# Editing a nanobody against a bacterial v-SNARE N-terminal domain protein

The starting design is a 119-residue nanobody set against a largely helical surface of its target, a bacterial vesicle transport v-SNARE N-terminal domain-containing protein. Every structure and binding outcome here is computed, and none has been tested by experiment.

Target sequence: MRTSGFTGIPGDNAMSIRTIAKDLYRLRREVEQLEKEIRTVPVEKQEEVKTRLRKQRAELERVQRMLDGAKEKPAYRIPR

Starting nanobody: QVKLQESGGGLVQPGGSLRLSCASSVPVSRILLMGWYRQAPGKQRELVAGIFSDGATNYADSVKGRFTISRDDAKNTVFLQMNSLTTEDTAVYYCNADVILGGGLYDYWGQGTQVTVSS

The predicted pose of the binder on its target:
């Protein structure tokens, strides 16, 4: 936001962090469910579940890195 | 890099036994699932037995009651005890580990060890 006052209204960076954190929570639950599932499926289905788990963990890792990057960088919303 | 080293393969007569070993270069606490696959000539690689980080196991129907997978955490080694072998068990056996690294899941394979069951 380009304003002279501090209003307490969430900026773009704050909204992005919440959105990323929400996606991260969803992905963690999906990974947890897949890790439980892989223990109970017949051996013939294990590779299918493993493939889904690998895909979801890659997405989890990617979203985690997006969150870490957003927290580390300064937000330059108002030029000085 | 994760490294897996298999041993214990060889030639055996029908009805015989072999014990395969797979030593891992990383602690078992990083390994979600270790297992043995096999591939006979002209066939797709198939999962034979698996053991999870919590000790749970599963087996292909064709080996239940004859094969036993086990793990020695102190040695970072997984074993496959193969009893009552038949010619249908002839294959290259591969050790596989699914390892959690940096949040992702990565699979690693050994070079394979030949098991031949023949009179």
């Amino acid at each position: 936001m380009r304003t002279s006052g501090f209003t307490g209204i969430p900026g773009d960076n704050a909204m992005s962090i919440r959105t990323i954190a929400k996606d991260l929570y969803r992905l963690r639950r999906e990974v947890e469910q897949l890790e439980k599932e892989i223990r109970t499926v017949p051996v013939e289905k294990q590779e299918e579940v493993k493939t889904r788990l690998r895909k979801q963990r890659a997405e989890l890792e990617r979203v985690q890195r997006m969150l870490d990057g957003a927290k580390e960088k300064p937000a330059y919303r108002i030029p000085r | 890099q994760v490294k897996l080293q298999e041993s214990g393969g060889g030639l055996v007569q029908p009805g015989g036994s072999l014990r395969l070993s797979c030593a891992s270069s990383v602690p078992v606490s990083r390994i979600l699932l270790m297992g043995w696959y096999r591939q006979a000539p002209g066939k797709q690689r198939e999962l034979v037995a698996g053991i999870f980080s919590d000790g749970a196991t599963n087996y292909a129907d064709s080996v239940k009651g004859r094969f036993t997978i086990s793990r020695d955490d102190a040695k970072n080694t997984v074993f496959l005890q193969m009893n009552s072998l038949t010619t249908e068990d002839t294959a290259v056996y591969y050790c596989n580990a699914d390892v959690i690294l940096g949040g992702g899941l990565y699979d690693y394979w050994g070079q394979g060890t030949q098991v031949t069951v023949s009179s």

Numbering is sequential along each chain, without an antibody scheme. The binder's CDR2 covers target I38 and R39, while framework L47 rests on target V43 and Q46, and framework Y37 hydrogen-bonds to target E47 and K50. CDR3 follows the target helix from K50 to E61. Each variant is built on the best design so far, the incumbent, and compared with it.

## D to E at position 54

Binder D54, in CDR2, packs against target R39 and forms a salt bridge with it. When you put in glutamate, predicted affinity rises. E54 makes the same contacts, so perhaps its extra methylene allows a more comfortable geometry. This variant becomes the incumbent.

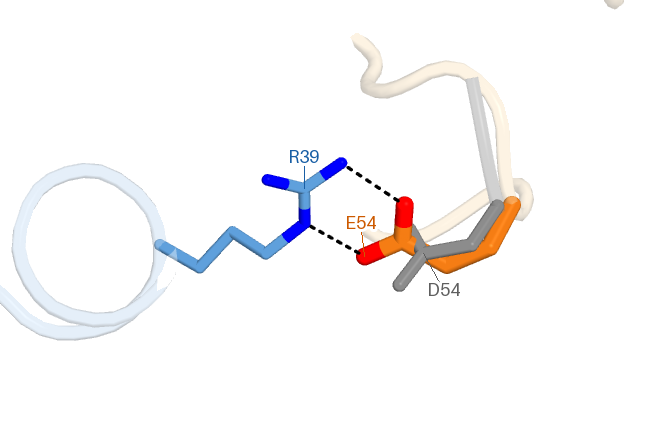
D to E at position 54 beside target R39, with the old side chain gray, the new one orange and target residues blue. Each close-up shows one of several predicted models, with close polar atoms joined by dashes; the text counts only contacts that most of the models share.

## E to Q at position 54

Binder E54 pairs with target R39. Substituting glutamine sharply reduces predicted affinity. Q54 only grazes R39, and binder L33 and D98 lose packing on target Q46 and K50 respectively. Glutamine is about the size of glutamate, which points to the missing charge. E54 stays.

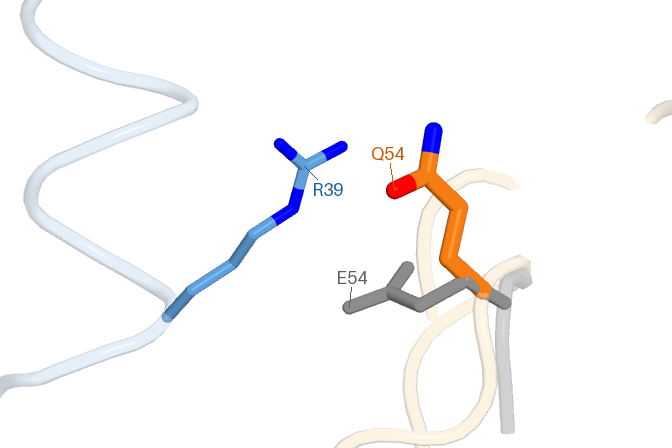
E to Q at position 54, with target R39.

## D to I at position 98

Binder D98, in CDR3, packs on target K50 and forms salt bridges with K50 and R54. With isoleucine, the modelled binder appears to bind far less tightly. It finds no reliable pose, plausibly because a hydrocarbon cannot compensate those positive charges.

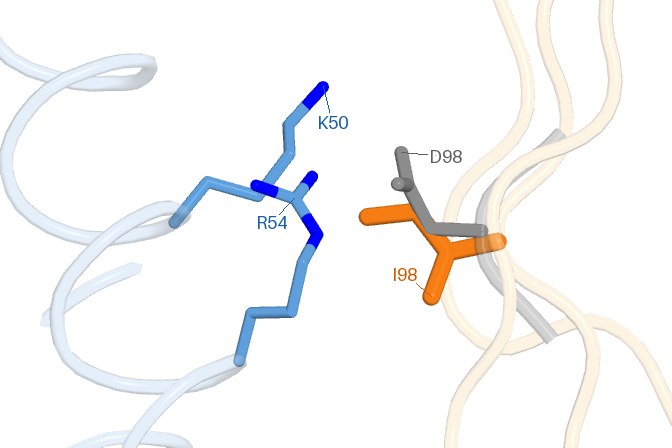
D to I at position 98, overlaid on the earlier pose, with target K50 and R54.

## I to A at position 100

Binder I100 lies against target R57. After the edit, the binder is expected to bind much more loosely. Alanine hardly reaches R57, suggesting that the arginine's long stem needs a sizeable nonpolar partner.

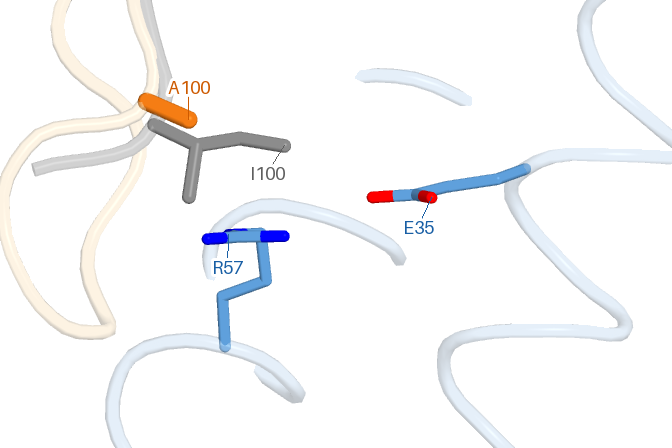
I to A at position 100, with target E35 and R57.

## N to R at position 58, G to R at 102, Y to E at 106

Binder N58 packs on target V43, G102 brushes target E61, and Y106 hydrogen-bonds to E61. Against the incumbent, this variant loses heavily on predicted binding.

R58 hydrogen-bonds to target Q46 and the backbone of I38 and V41, but R102 scarcely meets E61, and E106 has no stable contact. Binder L47 and E54 also lose packing on target Q46 and R39. Repulsion between E106 and E61 could be responsible, though the edits cannot be separated.

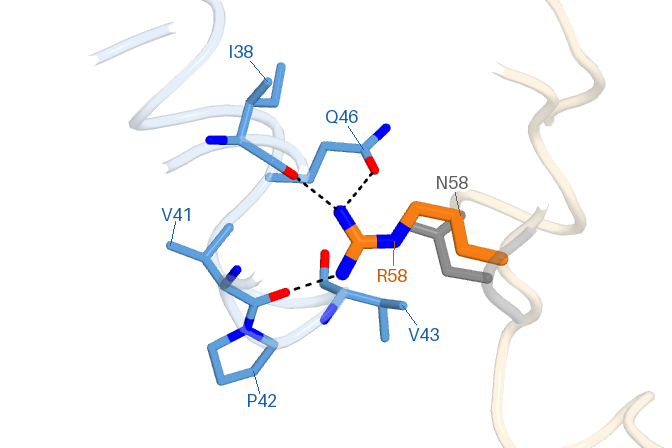
N to R at position 58, with target I38, V41, P42, V43 and Q46.

## F to L at position 52, E to D at 54

Binder F52 covers target I38 and R39, while E54 pairs with R39. When you make both edits, predicted affinity falls steeply. No convincing pose emerges. The starting design docked with D54, so suspicion falls mainly on the lost ring.

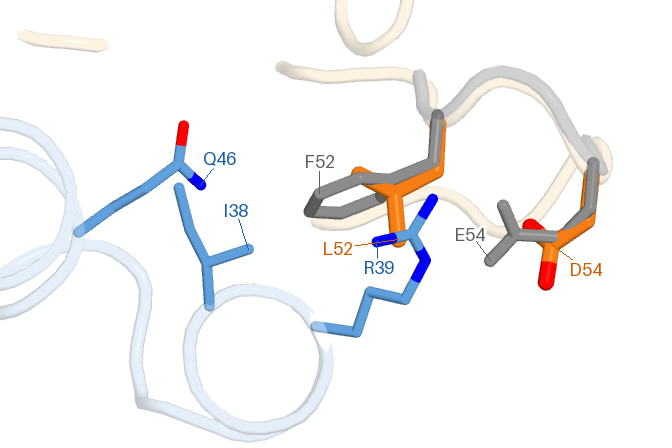
F to L at position 52 and E to D at 54, overlaid on the earlier pose, with target I38, R39 and Q46.

## G to V at position 103, Y to R at 106

Binder G103 makes a backbone hydrogen bond to target R57, and Y106 bonds to target E61. These substitutions greatly reduce predicted affinity. Yet V103 keeps the bond and packs on target L60 and E61, R106 forms a salt bridge with E61, and binder D107 gains packing on target R54. The contacts do not explain the loss.

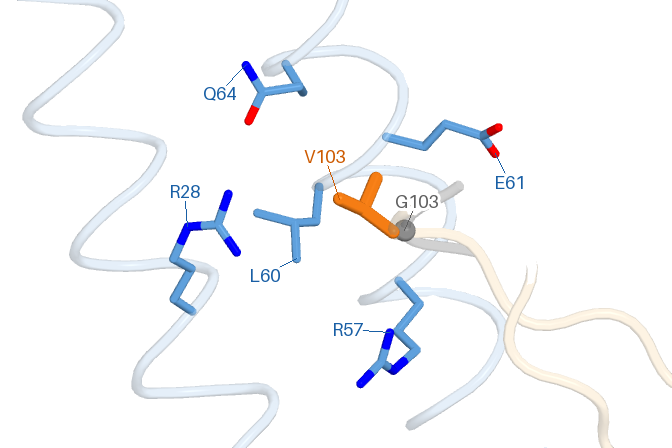
G to V at position 103, with target R57, L60, E61 and Q64.

## L to F at position 33, G to S at 102

Binder L33, in CDR1, packs on target Q46, and G102 skims target E61. With both edits, binding appears far weaker in the model. The pose becomes uncertain. A ring might crowd Q46, but either edit could contribute.

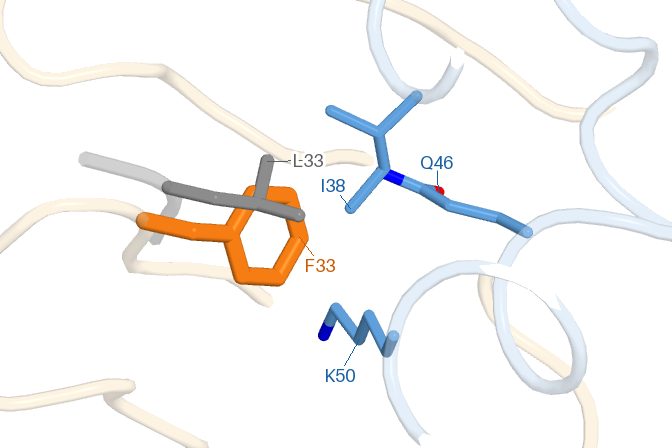
L to F at position 33, with target I38, Q46 and K50.

## G to S at position 102

Here binder G102, at the edge of target E61, changes alone. After the edit, the binder is predicted to bind more loosely. Serine also just skims E61, offering no clear reason. The loss is milder than before, suggesting that F33 added to that penalty.

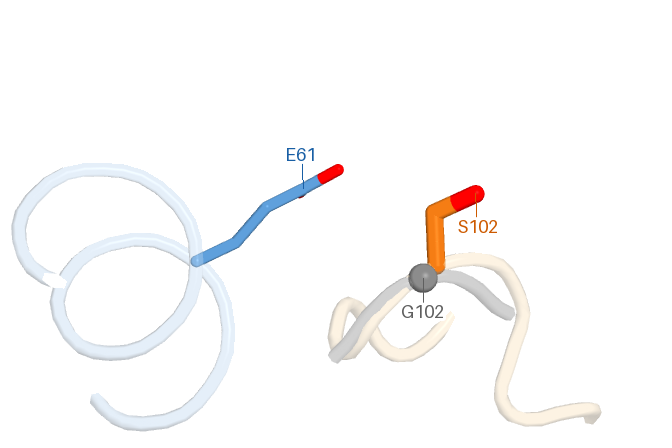
G to S at position 102, with target E61.

## L to F at position 105

Binder L105 nestles against target L53, R54 and R57. Against the incumbent, phenylalanine loses by a wide margin on computed binding. No dependable pose remains, so this site may be particular about shape as well as hydrophobicity.

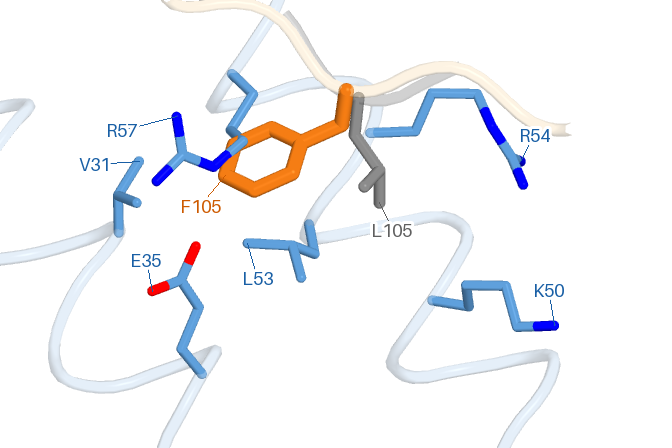
L to F at position 105, overlaid on the earlier pose, with target L53, R54 and R57 among others.

## L to V at position 32, S to D at 53, L to K at 105

Binder L32 lightly touches target R39 and L53, S53 grazes R39, and L105 packs on target L53, R54 and R57. When you put in all three edits, predicted affinity drops sharply. The binder cannot be placed with confidence. Lysine beside those arginines is a plausible culprit, though it is not isolated.

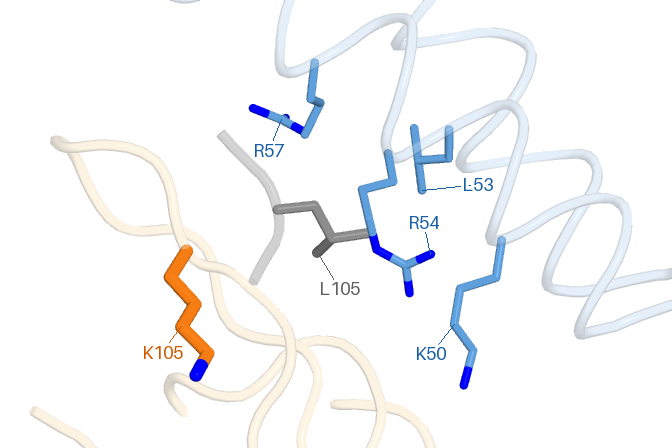
L to K at position 105, overlaid on the earlier pose, with target K50, L53, R54 and R57.

## F to I at position 52, N to D at 96, G to N at 103

Binder F52 packs on target I38 and R39, N96 hydrogen-bonds to target K50, and G103's backbone bonds to target R57. The substitutions strongly reduce predicted affinity. With no settled pose, blame is hard to assign, although D96 does not rescue the variant despite a charge that should suit K50.

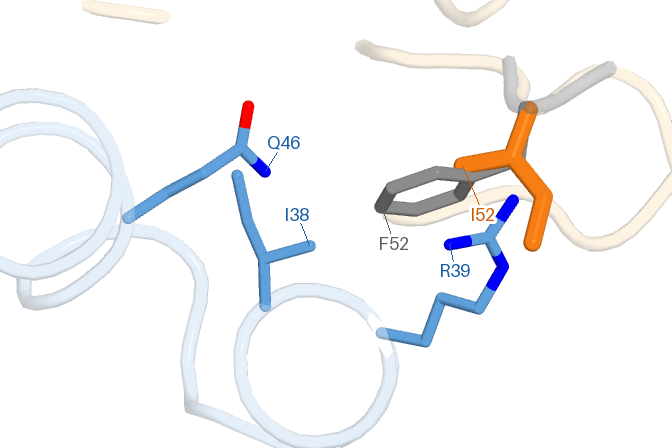
F to I at position 52, overlaid on the earlier pose, with target I38, R39 and Q46.

## S to F at position 29, G to R at 102

Binder S29, in CDR1, has no lasting target contact, and G102 barely reaches target E61. With these edits, the modelled binder appears to bind more tightly. F29 remains off the interface, while R102 forms a salt bridge with E61, despite lying near positive target R65. That bridge is the likelier cause, but F29 could act indirectly. Both edits enter the incumbent.

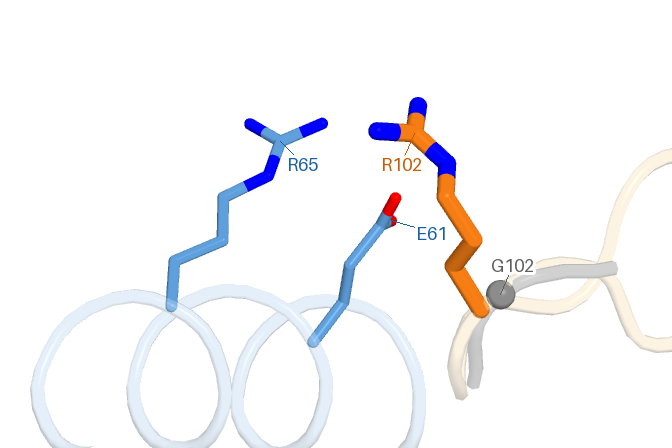
G to R at position 102, with target E61 and R65.

## F to L at position 52

Binder F52, lying over target I38 and R39, now changes alone. After the edit, binding is expected to be far looser. There is again no trustworthy pose. Leucine probably cannot replace a flat ring that covers both an isoleucine and an arginine.

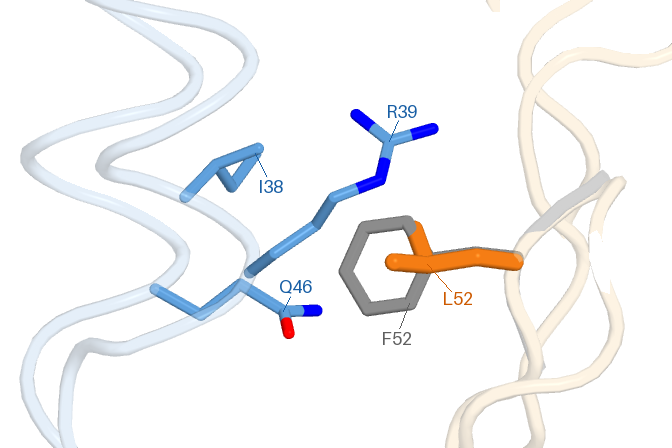
F to L at position 52, overlaid on the earlier pose, with target I38, R39 and Q46.

## N to I at position 96, D to Q at 98, G to Y at 103

Binder N96 and D98 engage target K50, D98 also pairs with R54, and G103 bonds to target R57. Against the incumbent, the trio loses badly on predicted binding. The pose is unresolved. Removing polar and charged partners from K50 may be enough, though Y103 could also interfere.

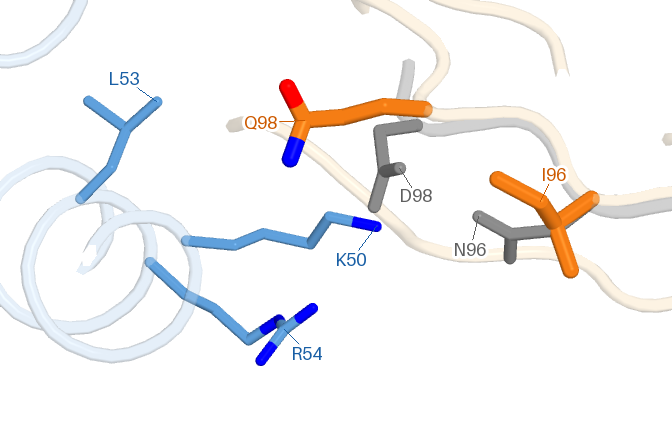
D to Q at position 98 and N to I at 96, overlaid on the earlier pose, with target K50, L53 and R54.

## L to Q at position 32, R to E at 102, G to Q at 103

Binder L32 grazes target E35, R39 and L53, R102 pairs with target E61, and G103 bonds to target R57. When you make these edits, predicted affinity plunges. No credible pose appears. E102 would set acid against acid at E61, but the glutamines may share the blame.

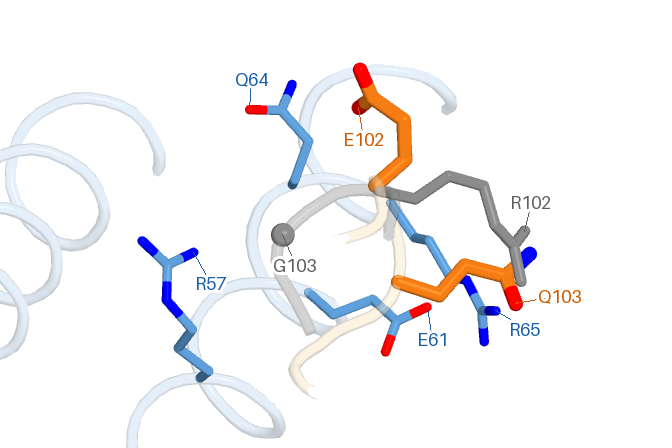
G to Q at position 103 and R to E at 102, overlaid on the earlier pose, with target R57, E61, Q64 and R65.

## D to E at position 107

Binder D107 makes only glancing contact with target R54. The glutamate substitution reduces predicted affinity. E107 forms salt bridges with target K50 and R54 but also approaches target E47, and that repulsion may outweigh them. D107 stays.

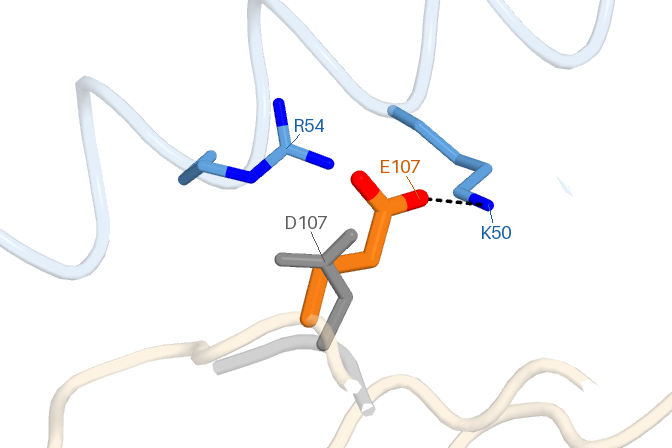
D to E at position 107, with target K50 and R54.

## L to F at position 32, N to R at 58, G to L at 104

Binder L32 skims target E35, R39 and L53. N58 packs on target V43 and hydrogen-bonds to Q46, while G104 brushes target R57 and E61. With these edits, the binder appears to bind more tightly in the prediction.

F32 packs on target E35, I38 and L53, and L104 on A58 and E61. R58 hydrogen-bonds to the backbone of target I38, R39 and V41, where a helix gives way to a loop, and packs on R39, T40 and V43. Binder L33 and E54 lose packing on Q46 and R39, while R102 no longer sits close to R65.

The broader coverage probably explains the gain, with credit undivided, and all three edits carry forward. R58 and R102 now both belong to the incumbent, making E106 the likelier fault in their earlier combination.

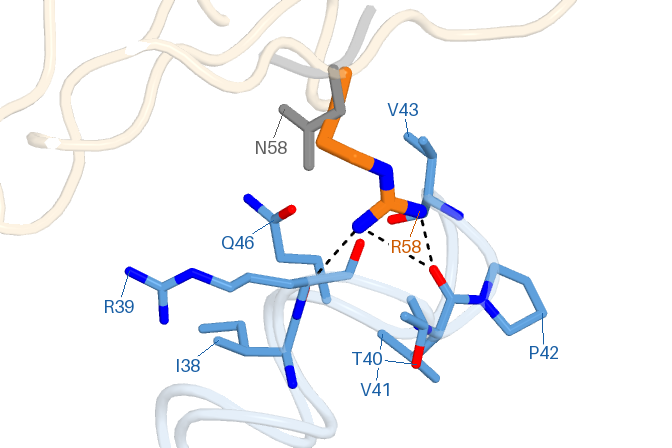
N to R at position 58, with target residues I38 through V43 and Q46.

## L to T at position 104

Binder L104 rests on target A58 and E61. After the edit, the binder is predicted to bind more loosely. Threonine only just reaches E61, suggesting that leucine's longer nonpolar side chain does useful work. L104 stays.

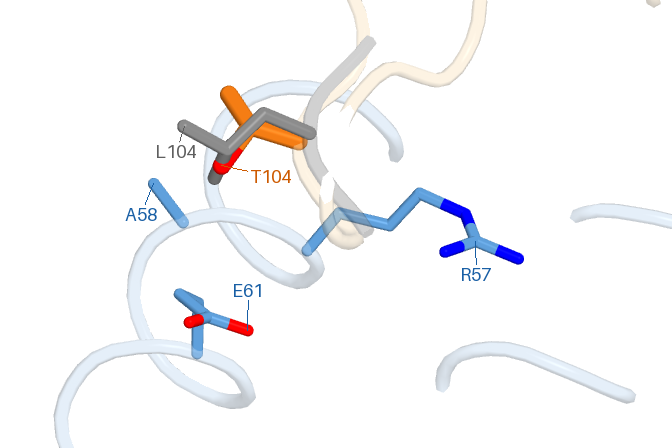
L to T at position 104, with target R57, A58 and E61.

## The resulting design and what the target wants

The best design carries F29, F32, E54, R58, R102 and L104. Its modelled interface is confident, and its predicted binding is far better than at the start.

Final nanobody: QVKLQESGGGLVQPGGSLRLSCASSVPVFRIFLMGWYRQAPGKQRELVAGIFSEGATRYADSVKGRFTISRDDAKNTVFLQMNSLTTEDTAVYYCNADVILRGLLYDYWGQGTQVTVSS

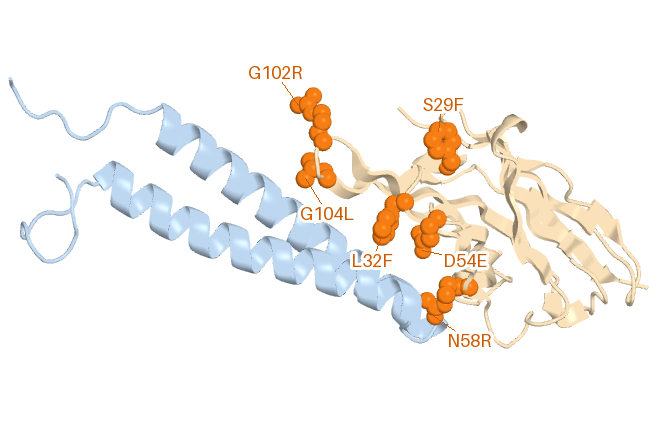
The whole final complex, with the target pale blue, the binder pale orange and side chains that differ from the start as orange spheres.

The predictions favor acids facing the target's basic residues: binder E54 at R39, and D98 at K50 and R54. Binder Y37 and N96 also hydrogen-bond to K50, and D107 ends up paired with R54.

They also favor well-fitted nonpolar side chains: an aromatic at binder position 52 over target I38 and R39, isoleucine at 100 against R57, leucine at 104 on A58 and E61, and leucine at 105 on L53 and R54. Binder F32 and R58 extend the interface, but their support comes only from combined edits. So does the case for R102, which is not among the final design's main contacts. Glycine is the safest choice at 103, although no replacement was tried alone.

The predictions argue against neutralizing binder positions 54 or 98, shrinking 52, 100 or 104, enlarging 105, or lengthening the acid at 107 toward target E47. Additional contacts alone do not guarantee better predicted binding.